Biochemist: The target is glycine cleavage system H protein from an unclassified Nitrosomonadales bacterium, possibly one domain of it. H protein carries a lipoyl group that shuttles intermediates between the enzymes breaking down glycine.
Target sequence: MRTINELKFSQDHVWLAHIDSNKYHLGITDFAQDLLGDIVFVDIKLNVAIPPNSPLGIIESVKTASDIVSPANIKVIGLNPLIEKSPETINDKPYETWICEITLDSDVEIDNLLNYEHYLDLIKE
Starting binder, a 63-residue minibinder: SEEEKREIFEEIKKILTKELVEGFREVKKLREKLGDEEFREKLREIQENFDETLEEVKEALEQ

Modelled complex:
């Protein structure tokens, strides 16, 4: 199990966890989940290169819809099968429930992301 | 009573939420046939219909 201090965070409430080589798991933070409410549906673009600040997918909740905003130049290479079957799992365990597996084009893009401490400062205001 | 109205509203909302999810799943079956913009528009329409229906139910219960 990865620790939250090993994650990198974006201003758009996305986290990345390093897996191997240039591969990462991507999910949303508990702050984002709380803002969205009860998540009921997730759709992710597969096998497409996605630039930073562009949508990589959609989350629907009972309250609203929101884009999942890419934090970097990525390519989505796989979905978590759990998300296809039970997207509501994100509501209880957002840091354990990765949404998709991605590759990053460059390690430099990771350097621009926040650690957890700085992310907490961001969401305070 | 207001408590009874709240309980009825929540039960109706549960039913409508289940229909919302089923609607999203039906649109997702067409994902490969639809362009990204059309897919997103159909999801939006389902959400908007849910919101409107829920508001109508809320107003009906306030009478």
């Amino acid at each position: 199990m990865r620790t939250i201090n090993e994650l990198k965070f974006s201003q758009d409430h996305v986290w990345l966890a390093h897996i191997d080589s240039n591969k990462y798991h991507l999910g949303i933070t508990d702050f984002a989940q709380d803002l969205l409410g009860d998540i009921v549906f997730v759709d992710i673009k597969l096998n497409v290169a996605i630039p930073p600040n562009s949508p990589l997918g959609i989350i629907e909740s009972v309250k609203t819809a929101s884009d999942i905003v890419s934090p970097a130049n990525i390519k989505v290479i796989g979905l978590n099968p759990l998300i296809e079957k039970s997207p509501e799992t994100i509501n209880d365990k957002p840091y354990e429930t990765w949404i998709c597996e991605i590759t990053l084009d460059s390690d430099v893009e990771i350097d621009n992301l926040l650690n957890y401490e700085h992310y907490l400062d961001l969401i305070k205001e | 009573s207001e408590e009874e109205k709240r309980e009825i509203f929540e039960e109706i909302k549960k039913i409508l939420t289940k229909e919302l999810v089923e609607g999203f799943r039906e649109v997702k079956k067409l994902r490969e046939k639809l362009g990204d913009e059309e897919f997103r528009e159909k999801l939006r329409e389902i959400q908007e219909n849910f919101d409107e229906t829920l508001e109508e139910v809320k107003e009906a219960l306030e009478q």
What does the site look like, and how far can we trust what we say about it?

Structural biologist: The site is mostly strand: Val40, Phe41, Val42, Asp43, Gly57, Ile58, Glu60, Ser61, Ala65 and Asp67. Loops add Lys45, Pro55, Val62, Lys63 and Thr64. So greasy residues sit among charged ones, with acids at 43, 60 and 67. Every structure and every verdict on binding here is computed, with no laboratory measurement behind it. The starting binder has no dependable predicted pose, so we can place its residues on a helix but not read their contacts. It is our first baseline.

Biochemist: First candidate, all in helix 2: arginine 40 to tyrosine, leucine 43 to serine and phenylalanine 50 to leucine. What happens to binding?

Structural biologist: Decline, as predicted. Neither version has a trustworthy pose, so no contact explains it. One inference is that serine gives up the greasy bulk of leucine at 43, but the three substitutions can't be separated. The starting design stays the baseline.

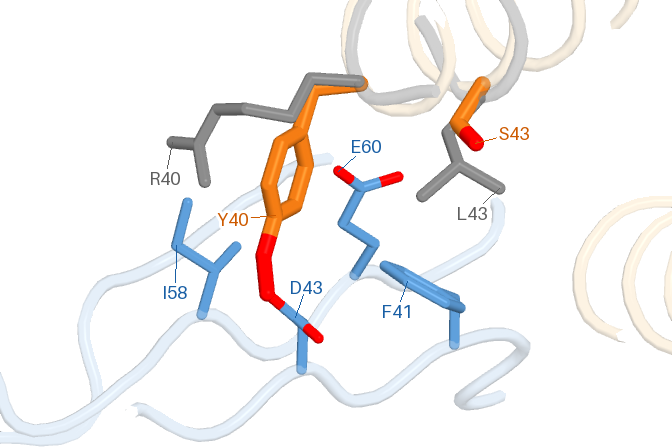
Arginine 40 to tyrosine and leucine 43 to serine, with old side chains gray, new ones orange and the target's Phe41, Asp43, Ile58 and Glu60 blue. Throughout, dashed lines are the polar contacts of just the one model drawn; the text counts only contacts that most of the models share.

Biochemist: Say I'm deciding whether to order the next one: phenylalanine 24 to histidine in helix 1, with arginine 40 to tyrosine and leucine 43 to arginine in helix 2. Better or worse than the baseline?

Structural biologist: Worse; binding is predicted to drop. Again there are no reliable contacts to compare. Positions 24 and 43 both trade a greasy side chain for a more polar one, which may weaken packing. The baseline stands.

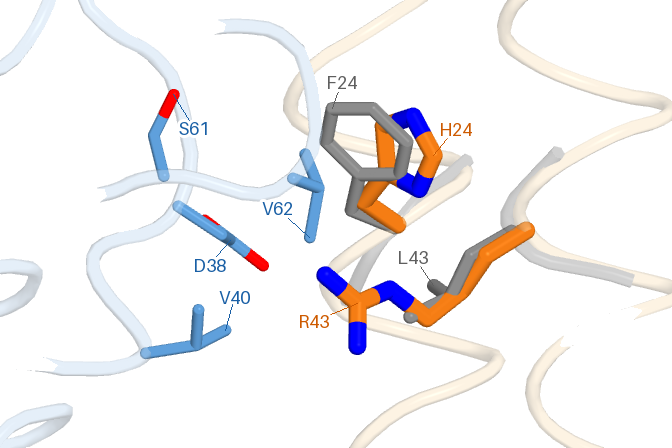
Phenylalanine 24 to histidine and leucine 43 to arginine, shown near the target's Asp38, Val40, Ser61 and Val62.

Biochemist: Now two substitutions in helix 1: lysine 28 to glutamate and arginine 31 to aspartate. How does that candidate stack up?

Structural biologist: Behind the baseline, by prediction. Both positions flip from positive to negative. The site holds several acids, so repulsion is a reasonable guess, though without a confident pose it remains one. Neither substitution is kept.

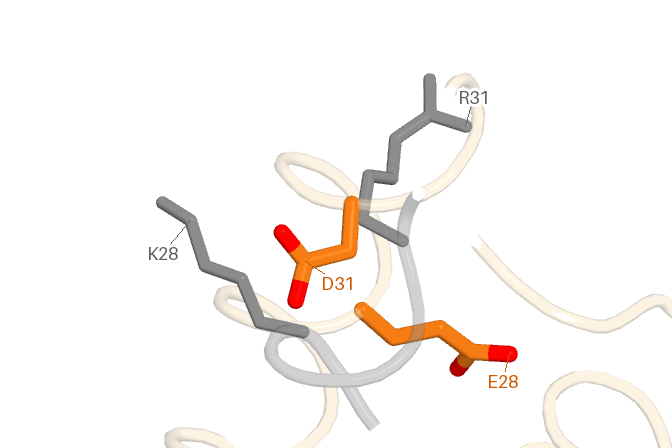
Lysine 28 to glutamate and arginine 31 to aspartate, with no target residue close enough to be drawn.

Biochemist: Suppose phenylalanine 24 became isoleucine, in helix 1, and phenylalanine 50 became glutamine, in helix 2. Would this be a poorer binder?

Structural biologist: Yes, a poorer one is expected. Both positions lose an aromatic ring, and glutamine is polar as well. That may be the cost, but the contacts are unresolved and the pair isn't split. The baseline doesn't move.

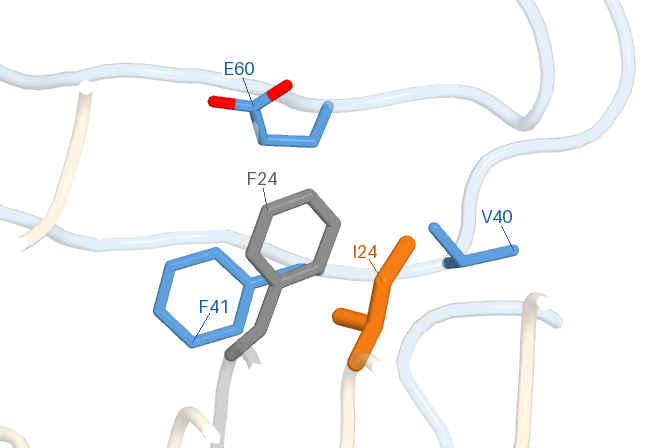
Phenylalanine 24 to isoleucine, shown near the target's Val40, Phe41 and Glu60.

Biochemist: Quick check on a helix 2 pair, aspartate 36 to glutamine with phenylalanine 50 to glutamine: gain, loss or wash?

Structural biologist: A predicted loss. Glutamine at 50 has now appeared in two weaker candidates, each time with company. Swapping a greasy ring for a polar amide could hurt, whether at the interface or within the binder's own fold; no dependable pose says which. We stay with the starting design.

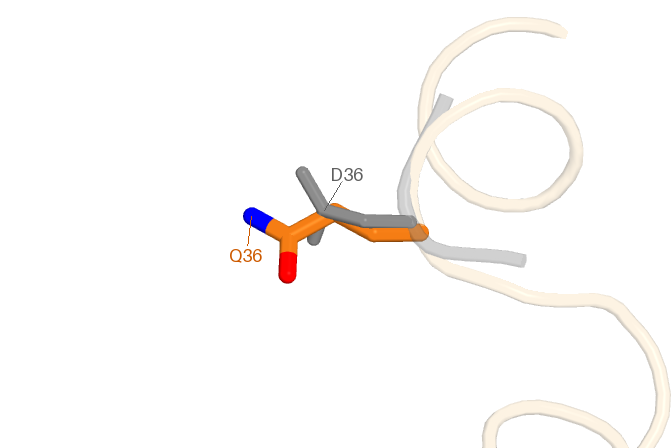
Aspartate 36 to glutamine, with no target residue close enough to be drawn.

Biochemist: Three in helix 1: lysine 28 to arginine, leucine 30 to glutamate and glutamate 32 to aspartate. A verdict on the effect on binding?

Structural biologist: None, or close to it, in the prediction. Positions 28 and 32 keep their charge, which may be why little changes. Leucine 30 to glutamate is the drastic one, and it brings no visible penalty in this company. With no clear gain, nothing is carried forward.

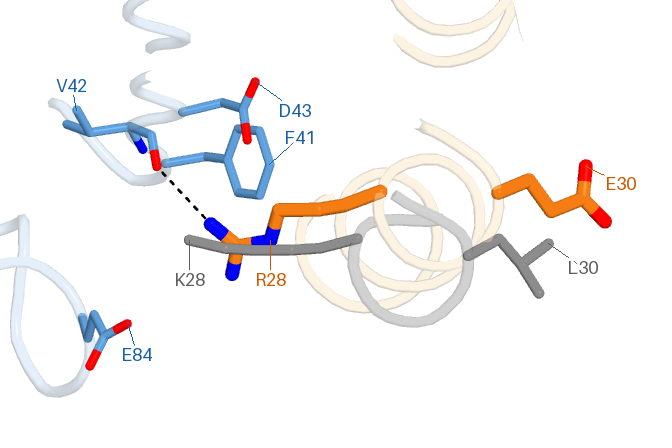
Lysine 28 to arginine and leucine 30 to glutamate, shown near the target's Phe41, Val42, Asp43 and Glu84.

Biochemist: Would you order this one over the baseline: threonine 17 to tyrosine in helix 1, plus arginine 40 to tyrosine and glutamine 47 to glycine in helix 2?

Structural biologist: No, it's predicted to bind worse. Glycine removes the side chain at 47 altogether, and tyrosine removes the positive charge at 40. Either could matter, and the unresolved pose can't choose between them. The baseline is unchanged.

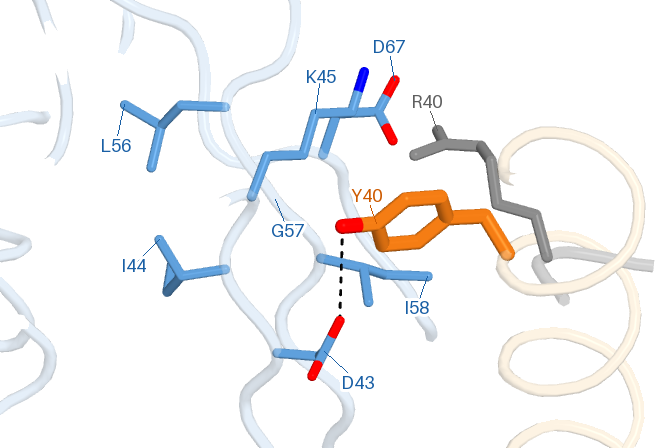
Arginine 40 to tyrosine, shown near the target's Asp43, Ile44, Lys45, Leu56, Gly57, Ile58 and Asp67.

Biochemist: And threonine 17 to tyrosine and lysine 28 to leucine in helix 1, with arginine 40 to glycine in helix 2. Where does it stand?

Structural biologist: Behind the baseline, on the computed ranking. Two positive charges disappear, at 28 and 40, and a site with several acids may miss them. That's inference from charge alone, since no contacts can be read. All three are dropped.

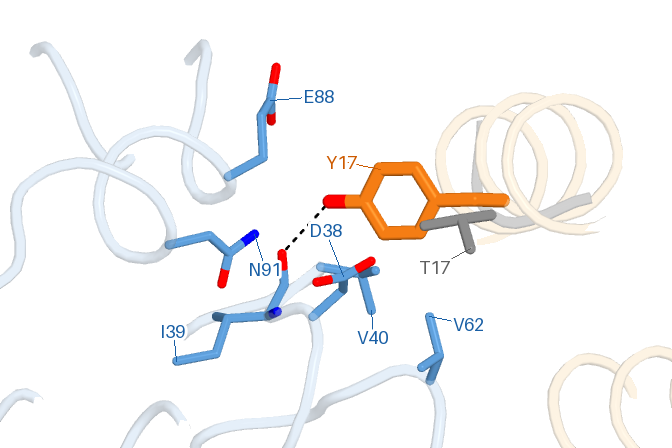
Threonine 17 to tyrosine, shown near the target's Asp38, Ile39, Val40, Val62, Glu88 and Asn91.

Biochemist: Suppose helix 1 had phenylalanine 24 to tryptophan and arginine 31 to asparagine, and helix 2 had glutamine 47 to tryptophan. A poorer binder?

Structural biologist: Yes, poorer by prediction. Asparagine keeps some polarity at 31 but loses the charge, a plausible cost. The two bulky tryptophans could equally be to blame, and the model gives no firm pose to settle it. The baseline holds.

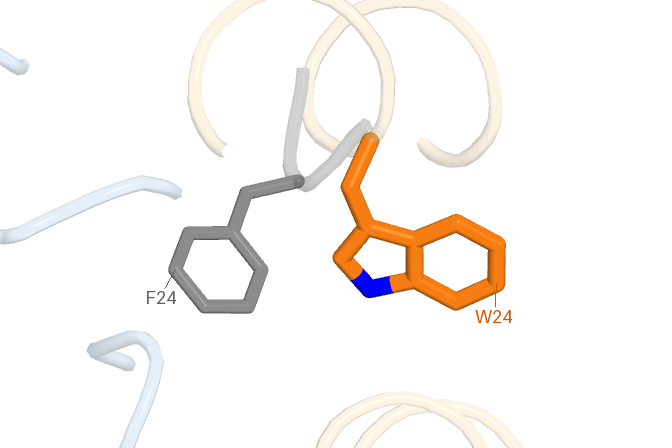
Phenylalanine 24 to tryptophan, with no target residue close enough to be drawn.

Biochemist: Next, phenylalanine 24 to isoleucine and lysine 28 to arginine in helix 1, with phenylalanine 39 to leucine in helix 2. Gain, loss or wash?

Structural biologist: A wash, as modelled. Each substitution preserves the basic character of its position: greasy stays greasy, positive stays positive. That may explain the tolerance. Isoleucine 24 also sat in a weaker candidate beside glutamine 50, so its effect seems to depend on its company. The starting design remains the baseline.

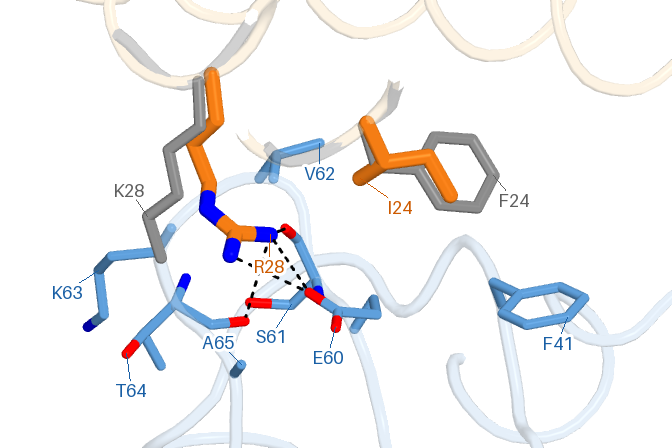
Lysine 28 to arginine and phenylalanine 24 to isoleucine, shown near the target's Phe41, Glu60, Ser61, Val62, Lys63, Thr64 and Ala65.

Biochemist: Back to helix 1 alone: phenylalanine 24 to aspartate and arginine 31 to lysine. One word?

Structural biologist: Decline, again a prediction. Lysine keeps the positive charge at 31, so the harsher change looks like aspartate, which puts a negative charge where a greasy ring was. The contacts can't confirm that, and arginine 31 to lysine isn't cleared either. Neither is kept.

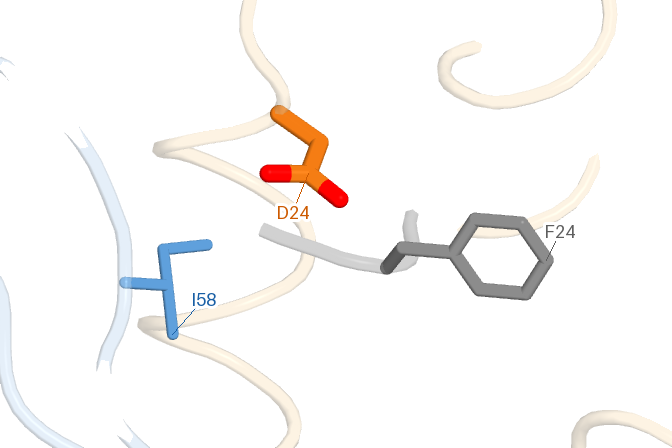
Phenylalanine 24 to aspartate, shown near the target's Ile58.

Biochemist: Should I order phenylalanine 24 to alanine in helix 1 with phenylalanine 39 to glutamate and phenylalanine 50 to leucine in helix 2?

Structural biologist: It's expected to bind worse than the baseline. Three aromatic rings go at once, and position 39 gains a negative charge. Leucine at 39 was part of a level candidate, so glutamate is a fair suspect, though not a proven one. The baseline stays put.

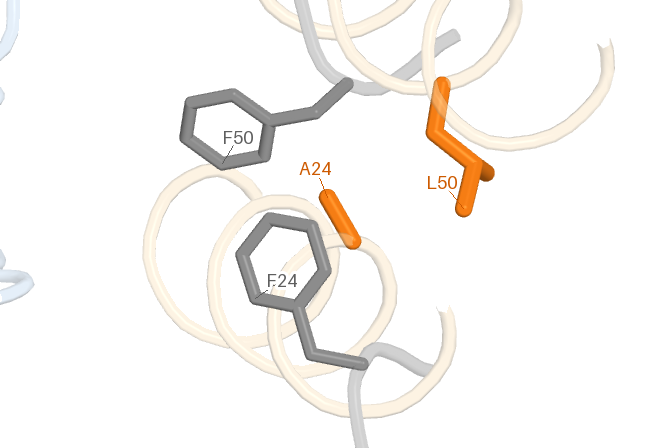
Phenylalanine 24 to alanine and phenylalanine 50 to leucine, with no target residue close enough to be drawn.

Biochemist: Now arginine 25 to asparagine in helix 1 and glutamine 47 to arginine in helix 2. How does it compare?

Structural biologist: Far ahead of the baseline, by prediction, and its pose can be read. The binder's Arg47 forms a salt bridge with the target's Glu60, its side chain hydrogen-bonds to the backbone of Ser61, Val62 and Thr64, and it packs against Thr64. Asn25 only grazes Phe41. The positive charge opposite Glu60 is the likelier source of the gain, but the pair was not tested apart. Both become part of the new baseline.

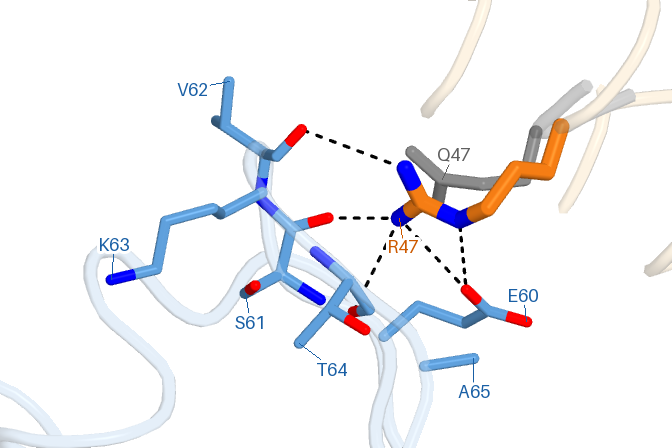
Glutamine 47 to arginine, shown near the target's Glu60, Ser61, Val62, Lys63, Thr64 and Ala65.

Biochemist: On top of that, suppose helix 1 took glutamate 7 to arginine, isoleucine 15 to glutamate and threonine 17 to valine. A poorer binder?

Structural biologist: No, a better one is predicted. Thr17 made only slight contact with the target's Val62; Val17 packs against it, greasy on greasy. Positions 7 and 15 have no steady target contact before or after, so any contribution from them isn't visible at the interface. All three join the baseline.

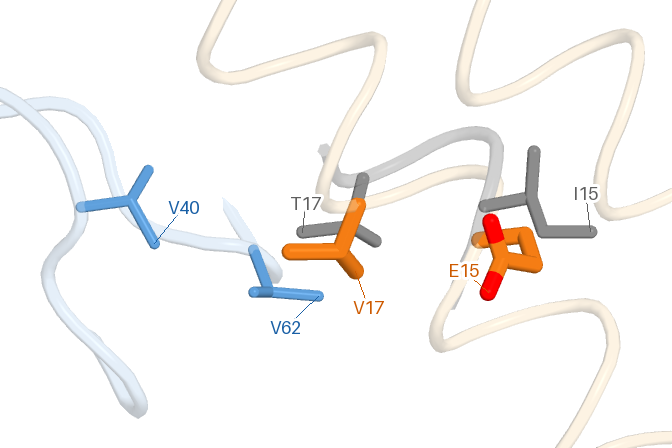
Threonine 17 to valine and isoleucine 15 to glutamate, shown near the target's Val40 and Val62.

Biochemist: Sanity check on leucine 20 to methionine in helix 1 with aspartate 36 to glutamate in helix 2: gain, loss or wash?

Structural biologist: Gain, as computed. Leu20 brushed Ser61; Met20 brushes both Ser61 and Val40, perhaps because its side chain is more flexible. Position 36 stays negative and keeps the same light touch on the target's Lys45. These are small changes that only partly account for the result. Both are carried forward.

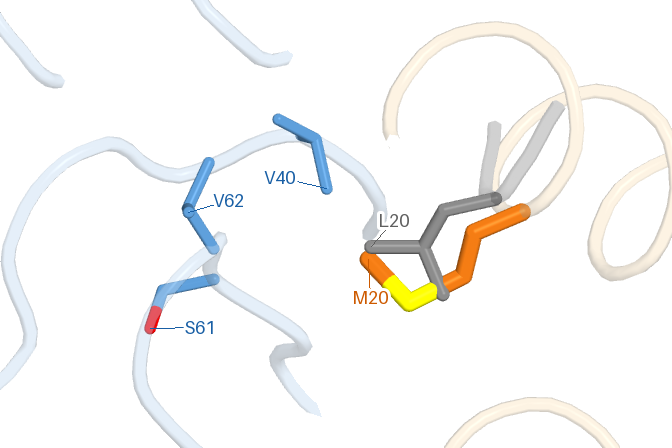
Leucine 20 to methionine, shown near the target's Val40, Ser61 and Val62.

Biochemist: From that baseline, valine 17 to tryptophan in helix 1 and arginine 40 to histidine in helix 2. One word?

Structural biologist: Decline, and a large one in the prediction. In the baseline, Val17 packs on Val62, while Arg40 packs on Ile58 and forms a salt bridge with Asp67. The variant has no dependable pose, so those contacts can't be counted on. Tryptophan is much bulkier than valine, and histidine is a weaker base than arginine; either could be responsible. Both are rejected.

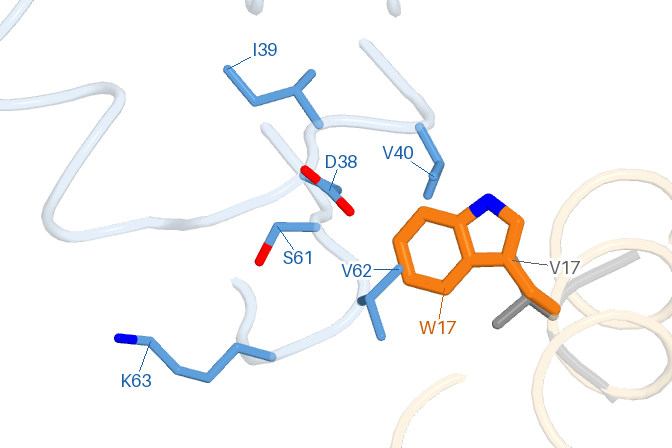
Valine 17 to tryptophan, laid onto the earlier design's pose near the target's Asp38, Ile39, Val40, Ser61, Val62 and Lys63.

Biochemist: So which design ends up best?

Structural biologist: The one before that last candidate. It carries Arg7, Glu15, Val17, Met20, Asn25, Glu36 and Arg47, is predicted to be far better than the start, and has a confident modelled interface.
Final binder: SEEEKRRIFEEIKKELVKEMVEGFNEVKKLREKLGEEEFREKLREIRENFDETLEEVKEALEQ

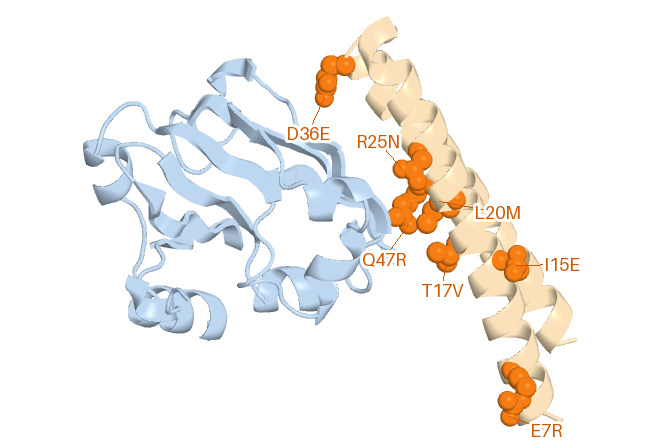
The whole final complex, with the target pale blue, the binder pale orange and the side chains that differ from the start as orange spheres.

Biochemist: What does this target want from a binder?

Structural biologist: The predictions favor greasy side chains over the target's greasy patches, and positive ones facing its acids. Val17 packs on Val62, and Val21, never varied, on Val40. Phe24 lies against Phe41 and Glu60, Phe39 against Asp43 and Ile58, and Leu43 against Phe41 and Ile58. Among the charges, Arg31 pairs with Asp43, Arg40 with Asp67 and Arg47 with Glu60, while Lys28 packs on Phe41 and hydrogen-bonds to the backbone of Val42.

Biochemist: And what should I avoid?

Structural biologist: Negative charge at 24, 28, 31 or 39, and loss of the positive charge at 40; every candidate with those changes falls. Keep arginine at 31, since even the one with lysine there drops. At 17, tyrosine and tryptophan appear only in weaker candidates, so stay small and greasy. Position 28 seems to accept arginine, and 39 may accept leucine. Keep Phe50 too, though it has no listed target contact and its role is unclear. Most of these substitutions came in groups, so treat each as a lead to test singly.